# Side-chain replacements in a minibinder against an Hpt domain

The target was an Hpt domain-containing protein from Pseudomonadota, possibly a single domain of the full protein. Its binding site was largely helical, with a hydrophobic patch bordered by polar and charged side chains.

Target sequence: MSKILDLNIIEKIKIATAKRSPEFLSSLVDNFLVHSAELITEINLALEQSNIPKIIKNIHKLKGTSASFGAEELAQLCSKIETTDHAEIKPLIEQLTDCYDRTKSEIKQVFTSK

Starting minibinder, 89 residues: MSETISERVISREETDDYRFLIVEVTTEDDPTPRYALYVAPKDDPEFKDPIEFLPYGDEAAAIDIEKLEERLLLAKIAVNNGLSYELLR

The two are predicted to dock like this:
Amino acid sequence: MSKILDLNIIEKIKIATAKRSPEFLSSLVDNFLVHSAELITEINLALEQSNIPKIIKNIHKLKGTSASFGAEELAQLCSKIETTDHAEIKPLIEQLTDCYDRTKSEIKQVFTSK
Amino acid sequence: MSETISERVISREETDDYRFLIVEVTTEDDPTPRYALYVAPKDDPEFKDPIEFLPYGDEAAAIDIEKLEERLLLAKIAVNNGLSYELLR
């Protein structure tokens, strides 16, 4: 069963930030969303250029970013791209934007702190 | 005045790209332990040029072993997202 988010990590983030300002948590969330979107943009540009080393480098970064923030489905997709034959990764890379959009929607829902 | 510092490594953790070192620090003047968190990329296995998130002497960060998991989580987020030590205060 695929989960979009790892709720254990999400809960730990809420606990770790509980005594900080609400702006701290929202900044952390925004940073993750912006950084991940930038990485996906760079991955798609590298795919257009057939620059496999740059694809793999940025996929590795996206995996680390996603795993640390509890974006489980995005991390798993990155892991699958890393372990798939390079001739076959294009369809997986093309799933990144939709996976990101679903992740962003879920992230915004779970970090509503009212 | 200089202090004699005793350091003991109590935890080593890794992600794909980074290593995290938690060190218990005591001094002769205060045997109450404090904890430091050091972070370095894996290509610096001896921690020669660490990214320090909770260095010894940062009074805002020291003291609470029960909070180290929270600090470690935030450090992992920080290094993977390019956030500074100042954000973790």
């Amino acid at each position: 069963m695929s989960k979009i988010l790892d709720l254990n990590i999400i809960e730990k983030i809420k606990i770790a930030t509980a005594k900080r300002s609400p702006e701290f948590l929202s900044s952390l969330v925004d940073n993750f969303l912006v950084h991940s979107a930038e990485l996906i943009t760079e991955i798609n540009l590298a795919l257009e250029q057939s620059n496999i080393p740059k694809i793999i480098k940025n996929i590795h970064k996206l995996k680390g970013t996603s795993a640390s923030f509890g974006a489980e489905e995005l991390a798993q997709l990155c892991s699958k791209i890393e372990t798939t034959d390079h001739a076959e990764i294009k369809p997986l890379i093309e799933q990144l934007t939709d996976c990101y959009d679903r992740t962003k929607s879920e992230i915004k829902q779970v970090f509503t702190s009212k | 005045m200089s202090e004699t510092i005793s350091e003991r490594v109590i935890s080593r953790e890794e992600t794909d790209d980074y290593r995290f070192l938690i060190v218990e620090v005591t001094t002769e003047d205060d045997p109450t332990p404090r904890y430091a968190l050091y972070v370095a990329p894996k290509d610096d296995p001896e921690f020669k040029d660490p990214i320090e998130f909770l260095p010894y002497g940062d009074e805002a960060a020291a003291i609470d072993i029960e909070k180290l998991e929270e600090r470690l989580l935030l450090a992992k987020i920080a290094v993977n997202n390019g956030l500074s030590y100042e954000l973790l205060r």

At the start, a binder helix set I77 against target I13, L28, S68 and F69. Binder loop residues D16 and D17 met target H60, while the backbone of the binder's tail hydrogen-bonded to target R20. All structures and binding changes described here were computed, not measured.

1. Applied to the starting binder, D17E with I77M was predicted to be detrimental to binding. Binder D17 had hydrogen-bonded to target H60, and I77 had rested on the hydrophobic patch. Both new side chains were longer and more flexible, which may have spoiled the fit, but the design could not be placed reliably on the target.

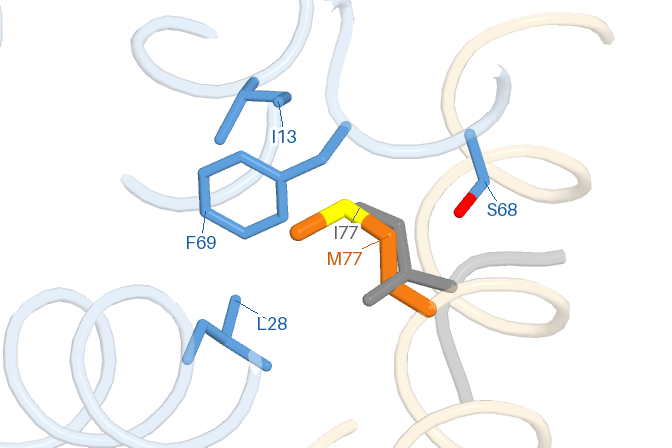
Binder I77M is shown near target I13, L28, S68 and F69, with the old side chain gray, the new one orange and target residues blue. Dashes in these pictures mark polar contacts in a single prediction; the text counts only contacts that most of the models share.

2. In predicted binding, the L74F and K76Q design was impaired. On the binder helix, L74 had leaned on target A16, while K76 only grazed target S68. A rigid phenyl ring may have been too bulky beside A16, although no dependable arrangement emerged to show this.

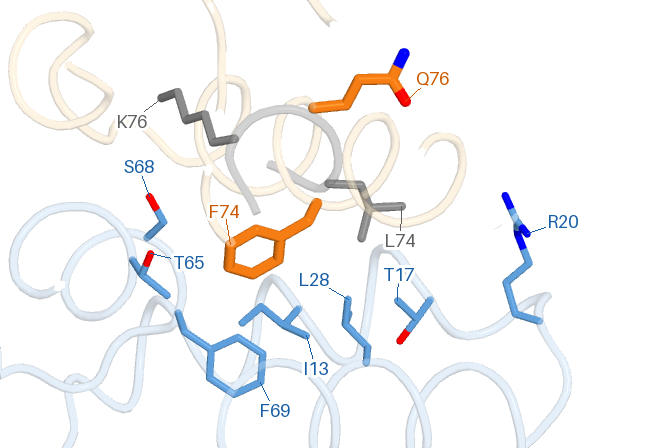
Binder L74F and K76Q are shown with target residues including T17, R20 and S68.

3. With E70L and L73Y in the binder helix, affinity was expected to fall. E70 had touched target A16, and L73 had lain against target K12 and I13. The new placement was uncertain, but tyrosine may have crowded those neighbours, or leucine may have suited position 70 less than a charged side chain.

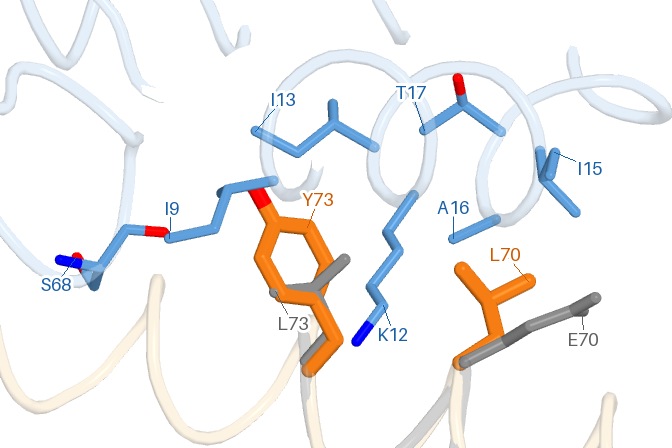
Binder L73Y and E70L are laid onto the earlier design's pose, near target K12, I13 and A16.

4. Next came D16E with I77T, which hurt predicted binding and left the binder's position unresolved. Binder D16 had contacted target H60 and formed a salt bridge with K63. Glutamate kept that charge, whereas threonine offered the hydrophobic patch less carbon and a hydroxyl, making I77T the likelier cause on chemical grounds.

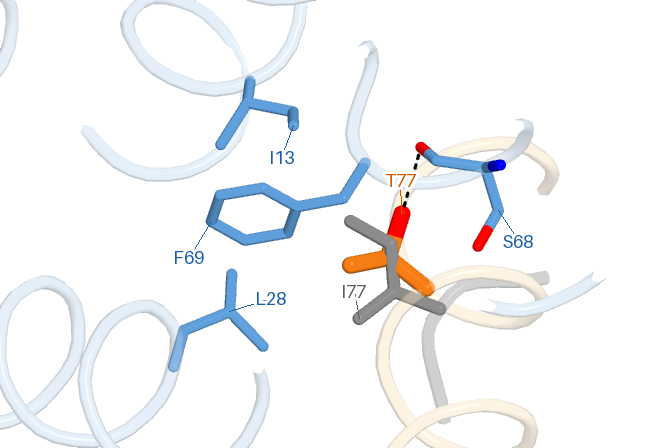
Binder I77T is shown with target I13, L28, S68 and F69.

5. When L73W and I77T were introduced, binding was predicted to weaken. Binder L73 and I77, a helical turn apart, had both touched target I13. A bulky indole at one position and a smaller, polar group at the other plausibly disrupted this shared surface, though the new contacts could not be trusted.

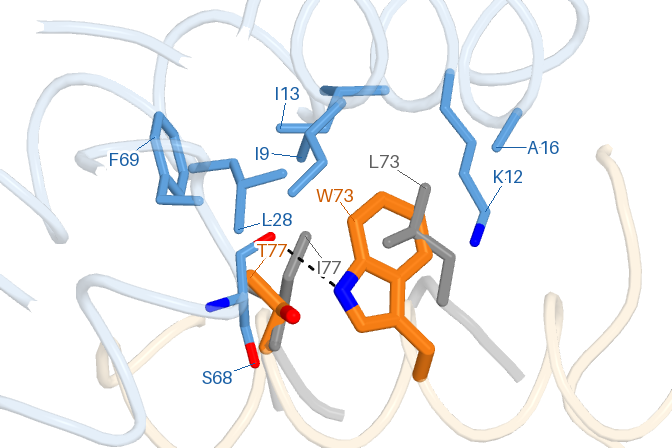
Binder L73W and I77T are shown with target residues including K12, I13 and F69.

6. Against the starting binder, still the best design so far, L68V with L73V won on predicted binding. Binder V73 kept leucine's contacts with target K12 and I13, suggesting that a compact side chain was enough there. Helix position 68 had no lasting target contact before or after, so the contacts did not explain the gain. Both replacements were carried forward.

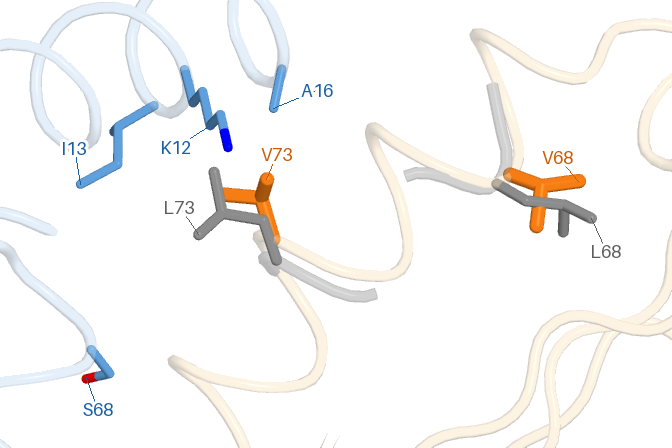
Binder L73V and L68V are shown with target K12, I13, A16 and S68.

7. Applied to this new best design, I77N with N81V was predicted to be highly detrimental. Binder I77 had covered target I13, S68 and F69, and N81 had met target H35. The pair put an amide on a mostly nonpolar surface and removed one beside a histidine, perhaps mismatching both. No reliable complex emerged.

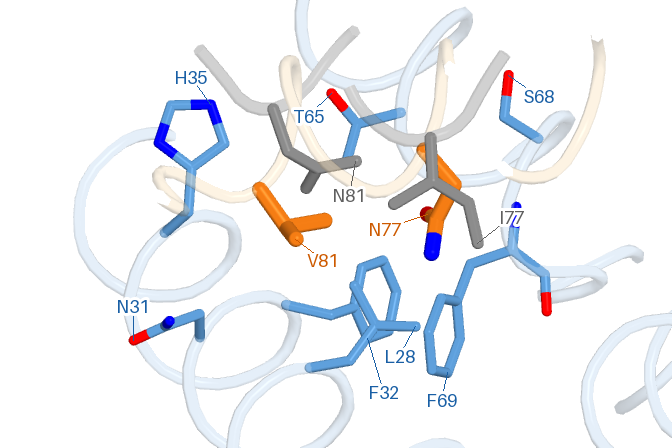
Binder I77N and N81V are shown with target residues including H35, S68 and F69.

8. In modelled binding, the E70K and L83A design was impaired, and it sat differently on the target. Binder position 70 left target A16 for F24, S27 and L28, hydrogen-bonding to S27. Shortened to alanine, binder loop residue 83 lost its hold on target N31. The new contacts thus belonged to a different, less favored arrangement.

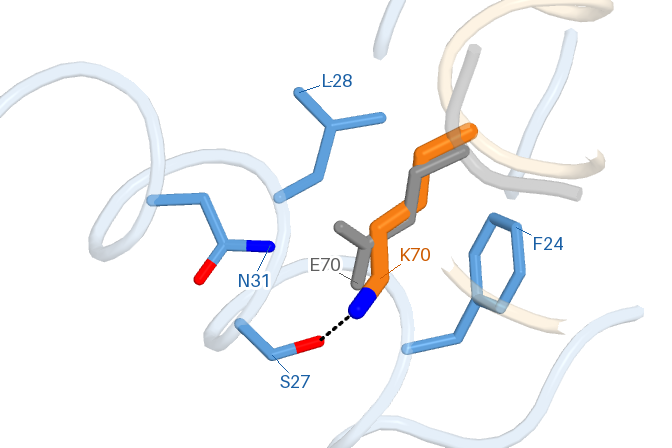
Binder E70K is shown near target F24, S27, L28 and N31, with the old binder laid onto the new pose.

9. With K76I and I77T in the binder, affinity was expected to fall sharply. K76 had only brushed target S68, whereas I77 had been seated against target I13, S68 and F69. The design found no convincing placement, suggesting that an isoleucine next door, facing another way around the helix, could not stand in for I77.

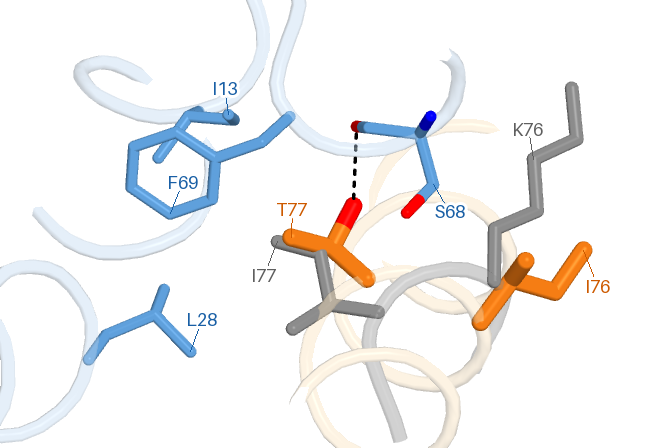
Binder I77T and K76I are shown with target I13, L28, S68 and F69.

10. The next pair, L74K and L88Y, badly hurt predicted binding. Binder L74 had touched target A16, while L88 in the tail lay on target F24 and made a backbone hydrogen bond to R20. Lysine may have been repelled by that arginine, or tyrosine may have fitted poorly, but the structure was too uncertain to tell.

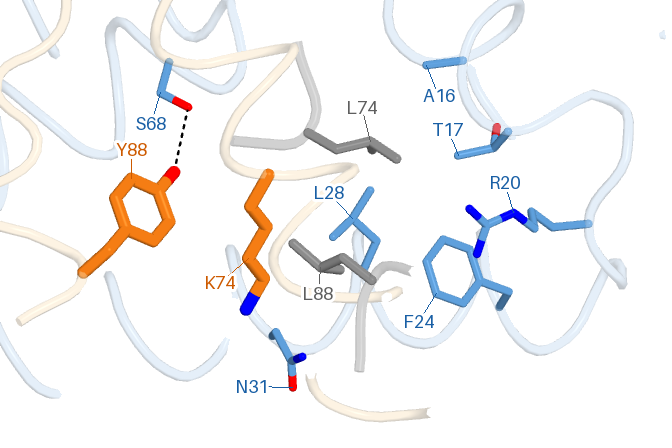
Binder L74K and L88Y are shown with target residues including A16, R20 and F24.

11. When K76I and N81R were introduced, binding was predicted to weaken greatly, with no clear docking position. Binder N81 had nestled against target H35, where a long, charged arginine may not have fitted. Binder K76 had hardly touched the target, but losing its charge could also have mattered.

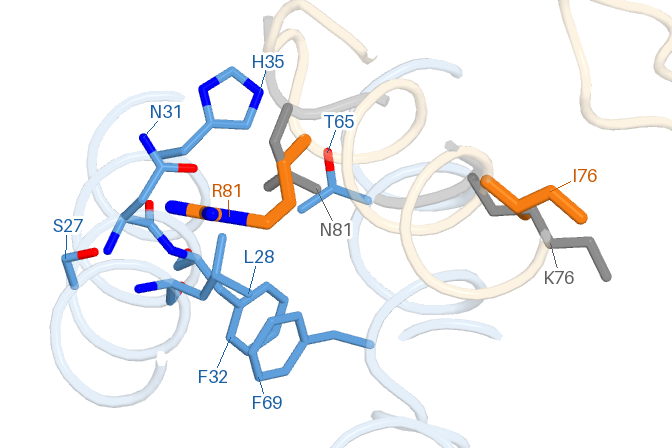
Binder N81R and K76I are laid onto the earlier design's pose, near target N31, F32 and H35.

12. Against the best design so far, D16E with N80H came out ahead on predicted binding. Binder E16 kept the contact with target H60 and the salt bridge to K63, still near the like-charged target E82. On the binder helix, H80 retained the contact with target G64 and the backbone hydrogen bond to T65, and also reached S68. Its flat ring may have better covered the space that glycine leaves open, though neither replacement was tested alone. Both were kept.

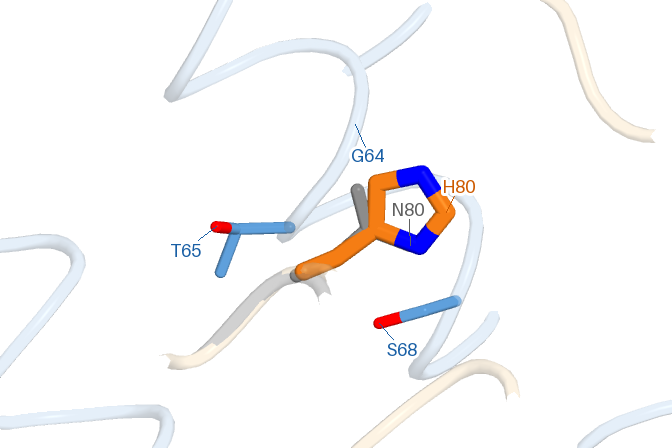
Binder N80H is shown with target G64, T65 and S68.

13. Applied to the updated binder, K76L with L88W was predicted to be very damaging. Binder L88 had lain against target F24 and L28, its backbone bonded to R20, and tryptophan may have been too large there. Leucine also removed the charge of binder K76, at the fringe of target S68. The resulting contacts were uncertain.

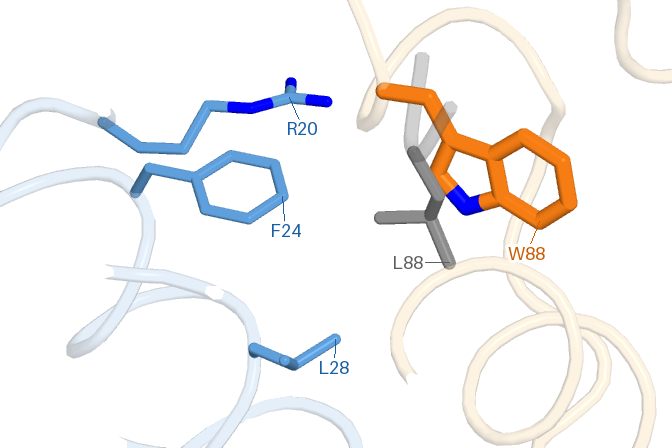
Binder L88W is shown with target R20, F24 and L28.

14. In computed binding, the R71M and L83N design was impaired. Methionine removed a positive charge from the binder helix near target R20 but scarcely touched that residue, and binder N83 only skimmed target N31. Binder L74 gained contact with target F24, while binder H80 and N81 lost theirs with target S68. These losses apparently outweighed any relief of repulsion.

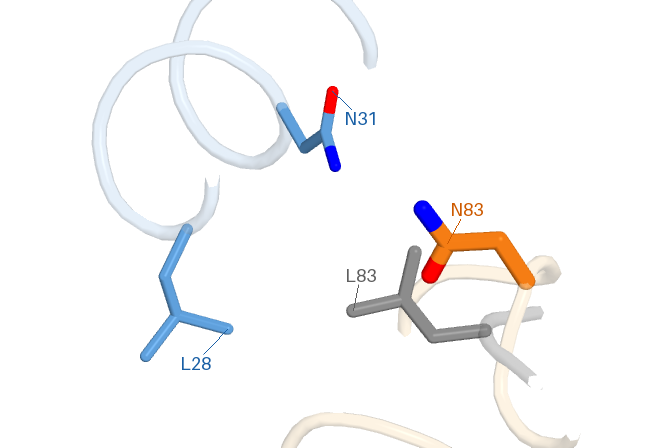
Binder L83N is shown with target L28 and N31.

15. With E16T and L83F in the binder, affinity was expected to drop. F83 spread over target F24, L28 and N31, and binder V73 and L74 gained packing. However, T16 lost the salt bridge to target K63, and the binder's tail lost L88's contact with target L28 and R89's bond to target R20. Added hydrophobic contact seemingly did not compensate.

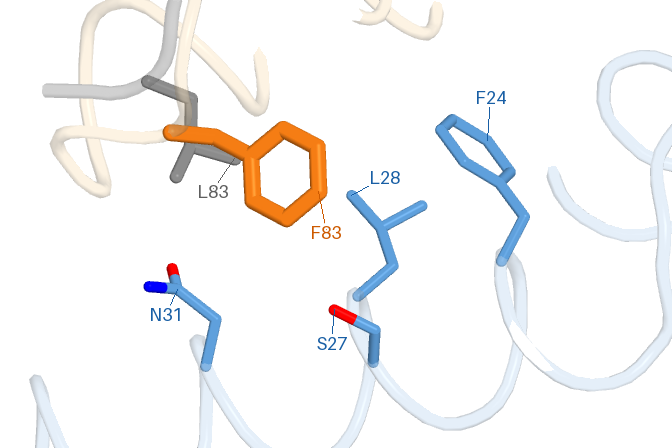
Binder L83F is shown with target F24, S27, L28 and N31.

16. Then came I77P with R89K, which severely hurt predicted binding and gave no credible complex. Proline lacks the backbone NH that a helix needs, so it probably distorted the segment facing target I13 and F69. Binder R89 had held target R20 through a backbone hydrogen bond, which lysine could in principle preserve.

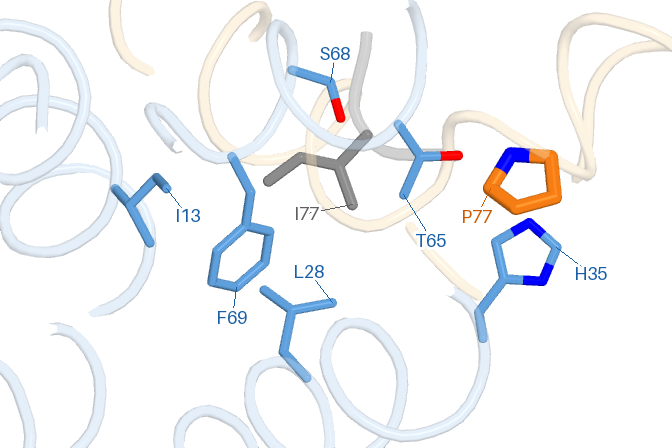
Binder I77P is laid onto the earlier design's pose, near target I13, L28, S68 and F69.

17. When I77Q and R89Q were introduced, binding was predicted to weaken greatly, and the binder's placement became doubtful. Burying glutamine against target I13, L28 and F69 would strip water from its amide with little in return. That was a plausible cause, although the binder's terminal residue also lost its positive side chain.

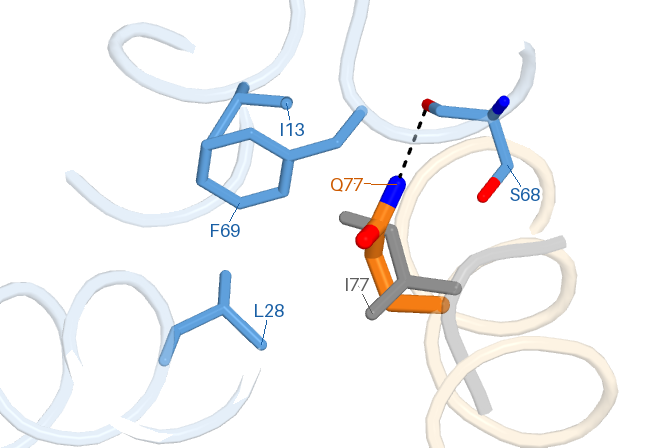
Binder I77Q is shown with target I13, L28, S68 and F69.

18. Against the best design so far, I77N with L83A lost heavily on predicted binding. Binder I77 had occupied the hydrophobic patch, and L83 had rested on target N31. Removing both branched, nonpolar side chains probably left too little packing, and no trustworthy arrangement was found.

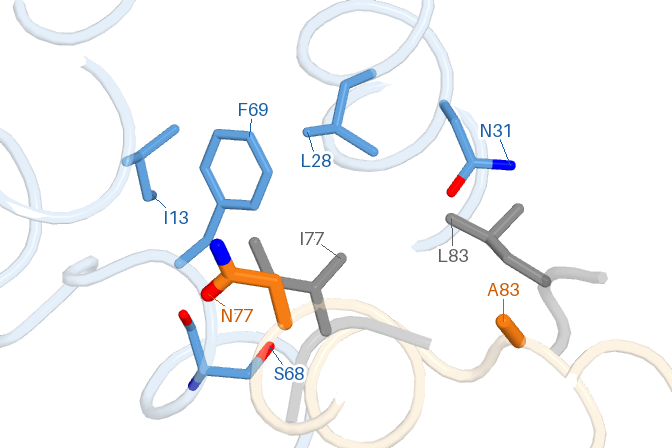
Binder I77N and L83A are laid onto the earlier design's pose, near target I13, L28, N31 and F69.

19. Applied to the best design so far, E13S with T15D was predicted to be beneficial. Neither binder position, 13 in a strand or 15 in a loop, held a steady target contact before or after. Elsewhere, binder L87 gained contact with target F24, binder I77 and L88 lost theirs with target L28, and L88 gave up its bond to target R20. These shifts did not clearly explain the gain, which may have been indirect. Both replacements were kept.

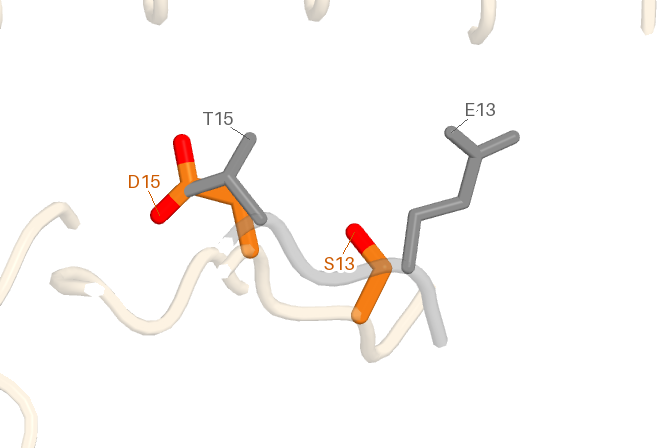
Binder E13S and T15D are shown, with no target residue close enough to be drawn.

Design 19 was the best overall, carrying E13S, T15D, D16E, L68V, L73V and N80H. It was predicted to bind far better than the start, with a confidently modelled interface.

Final sequence: MSETISERVISRSEDEDYRFLIVEVTTEDDPTPRYALYVAPKDDPEFKDPIEFLPYGDEAAAIDIEKVEERLVLAKIAVHNGLSYELLR

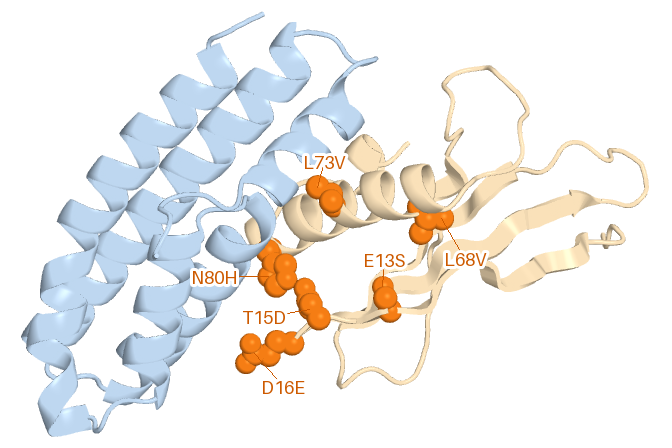
The whole final complex is shown with the target pale blue, the binder pale orange and side chains that differ from the start as orange spheres.

Because replacements came in pairs, preferences at single positions remained inferences. The predictions favored a binder helix with isoleucine at 77 against target I13, S68 and F69, supported by aliphatic V73 on target K12 and I13 and L74 on target A16. Farther along, they favored polar H80 and N81 against target H35, T65 and S68. Outside the helix, they favored acidic residues at binder 16 and 17 beside target H60 and K63, leucine at 83 on target N31, and a tail that packed against target F24 while its backbone bonded to R20. They disfavored designs that replaced binder I77, put aromatic rings at 73, 74, 83 or 88, shrank L83, or removed the original charge at 16, 70 or 76.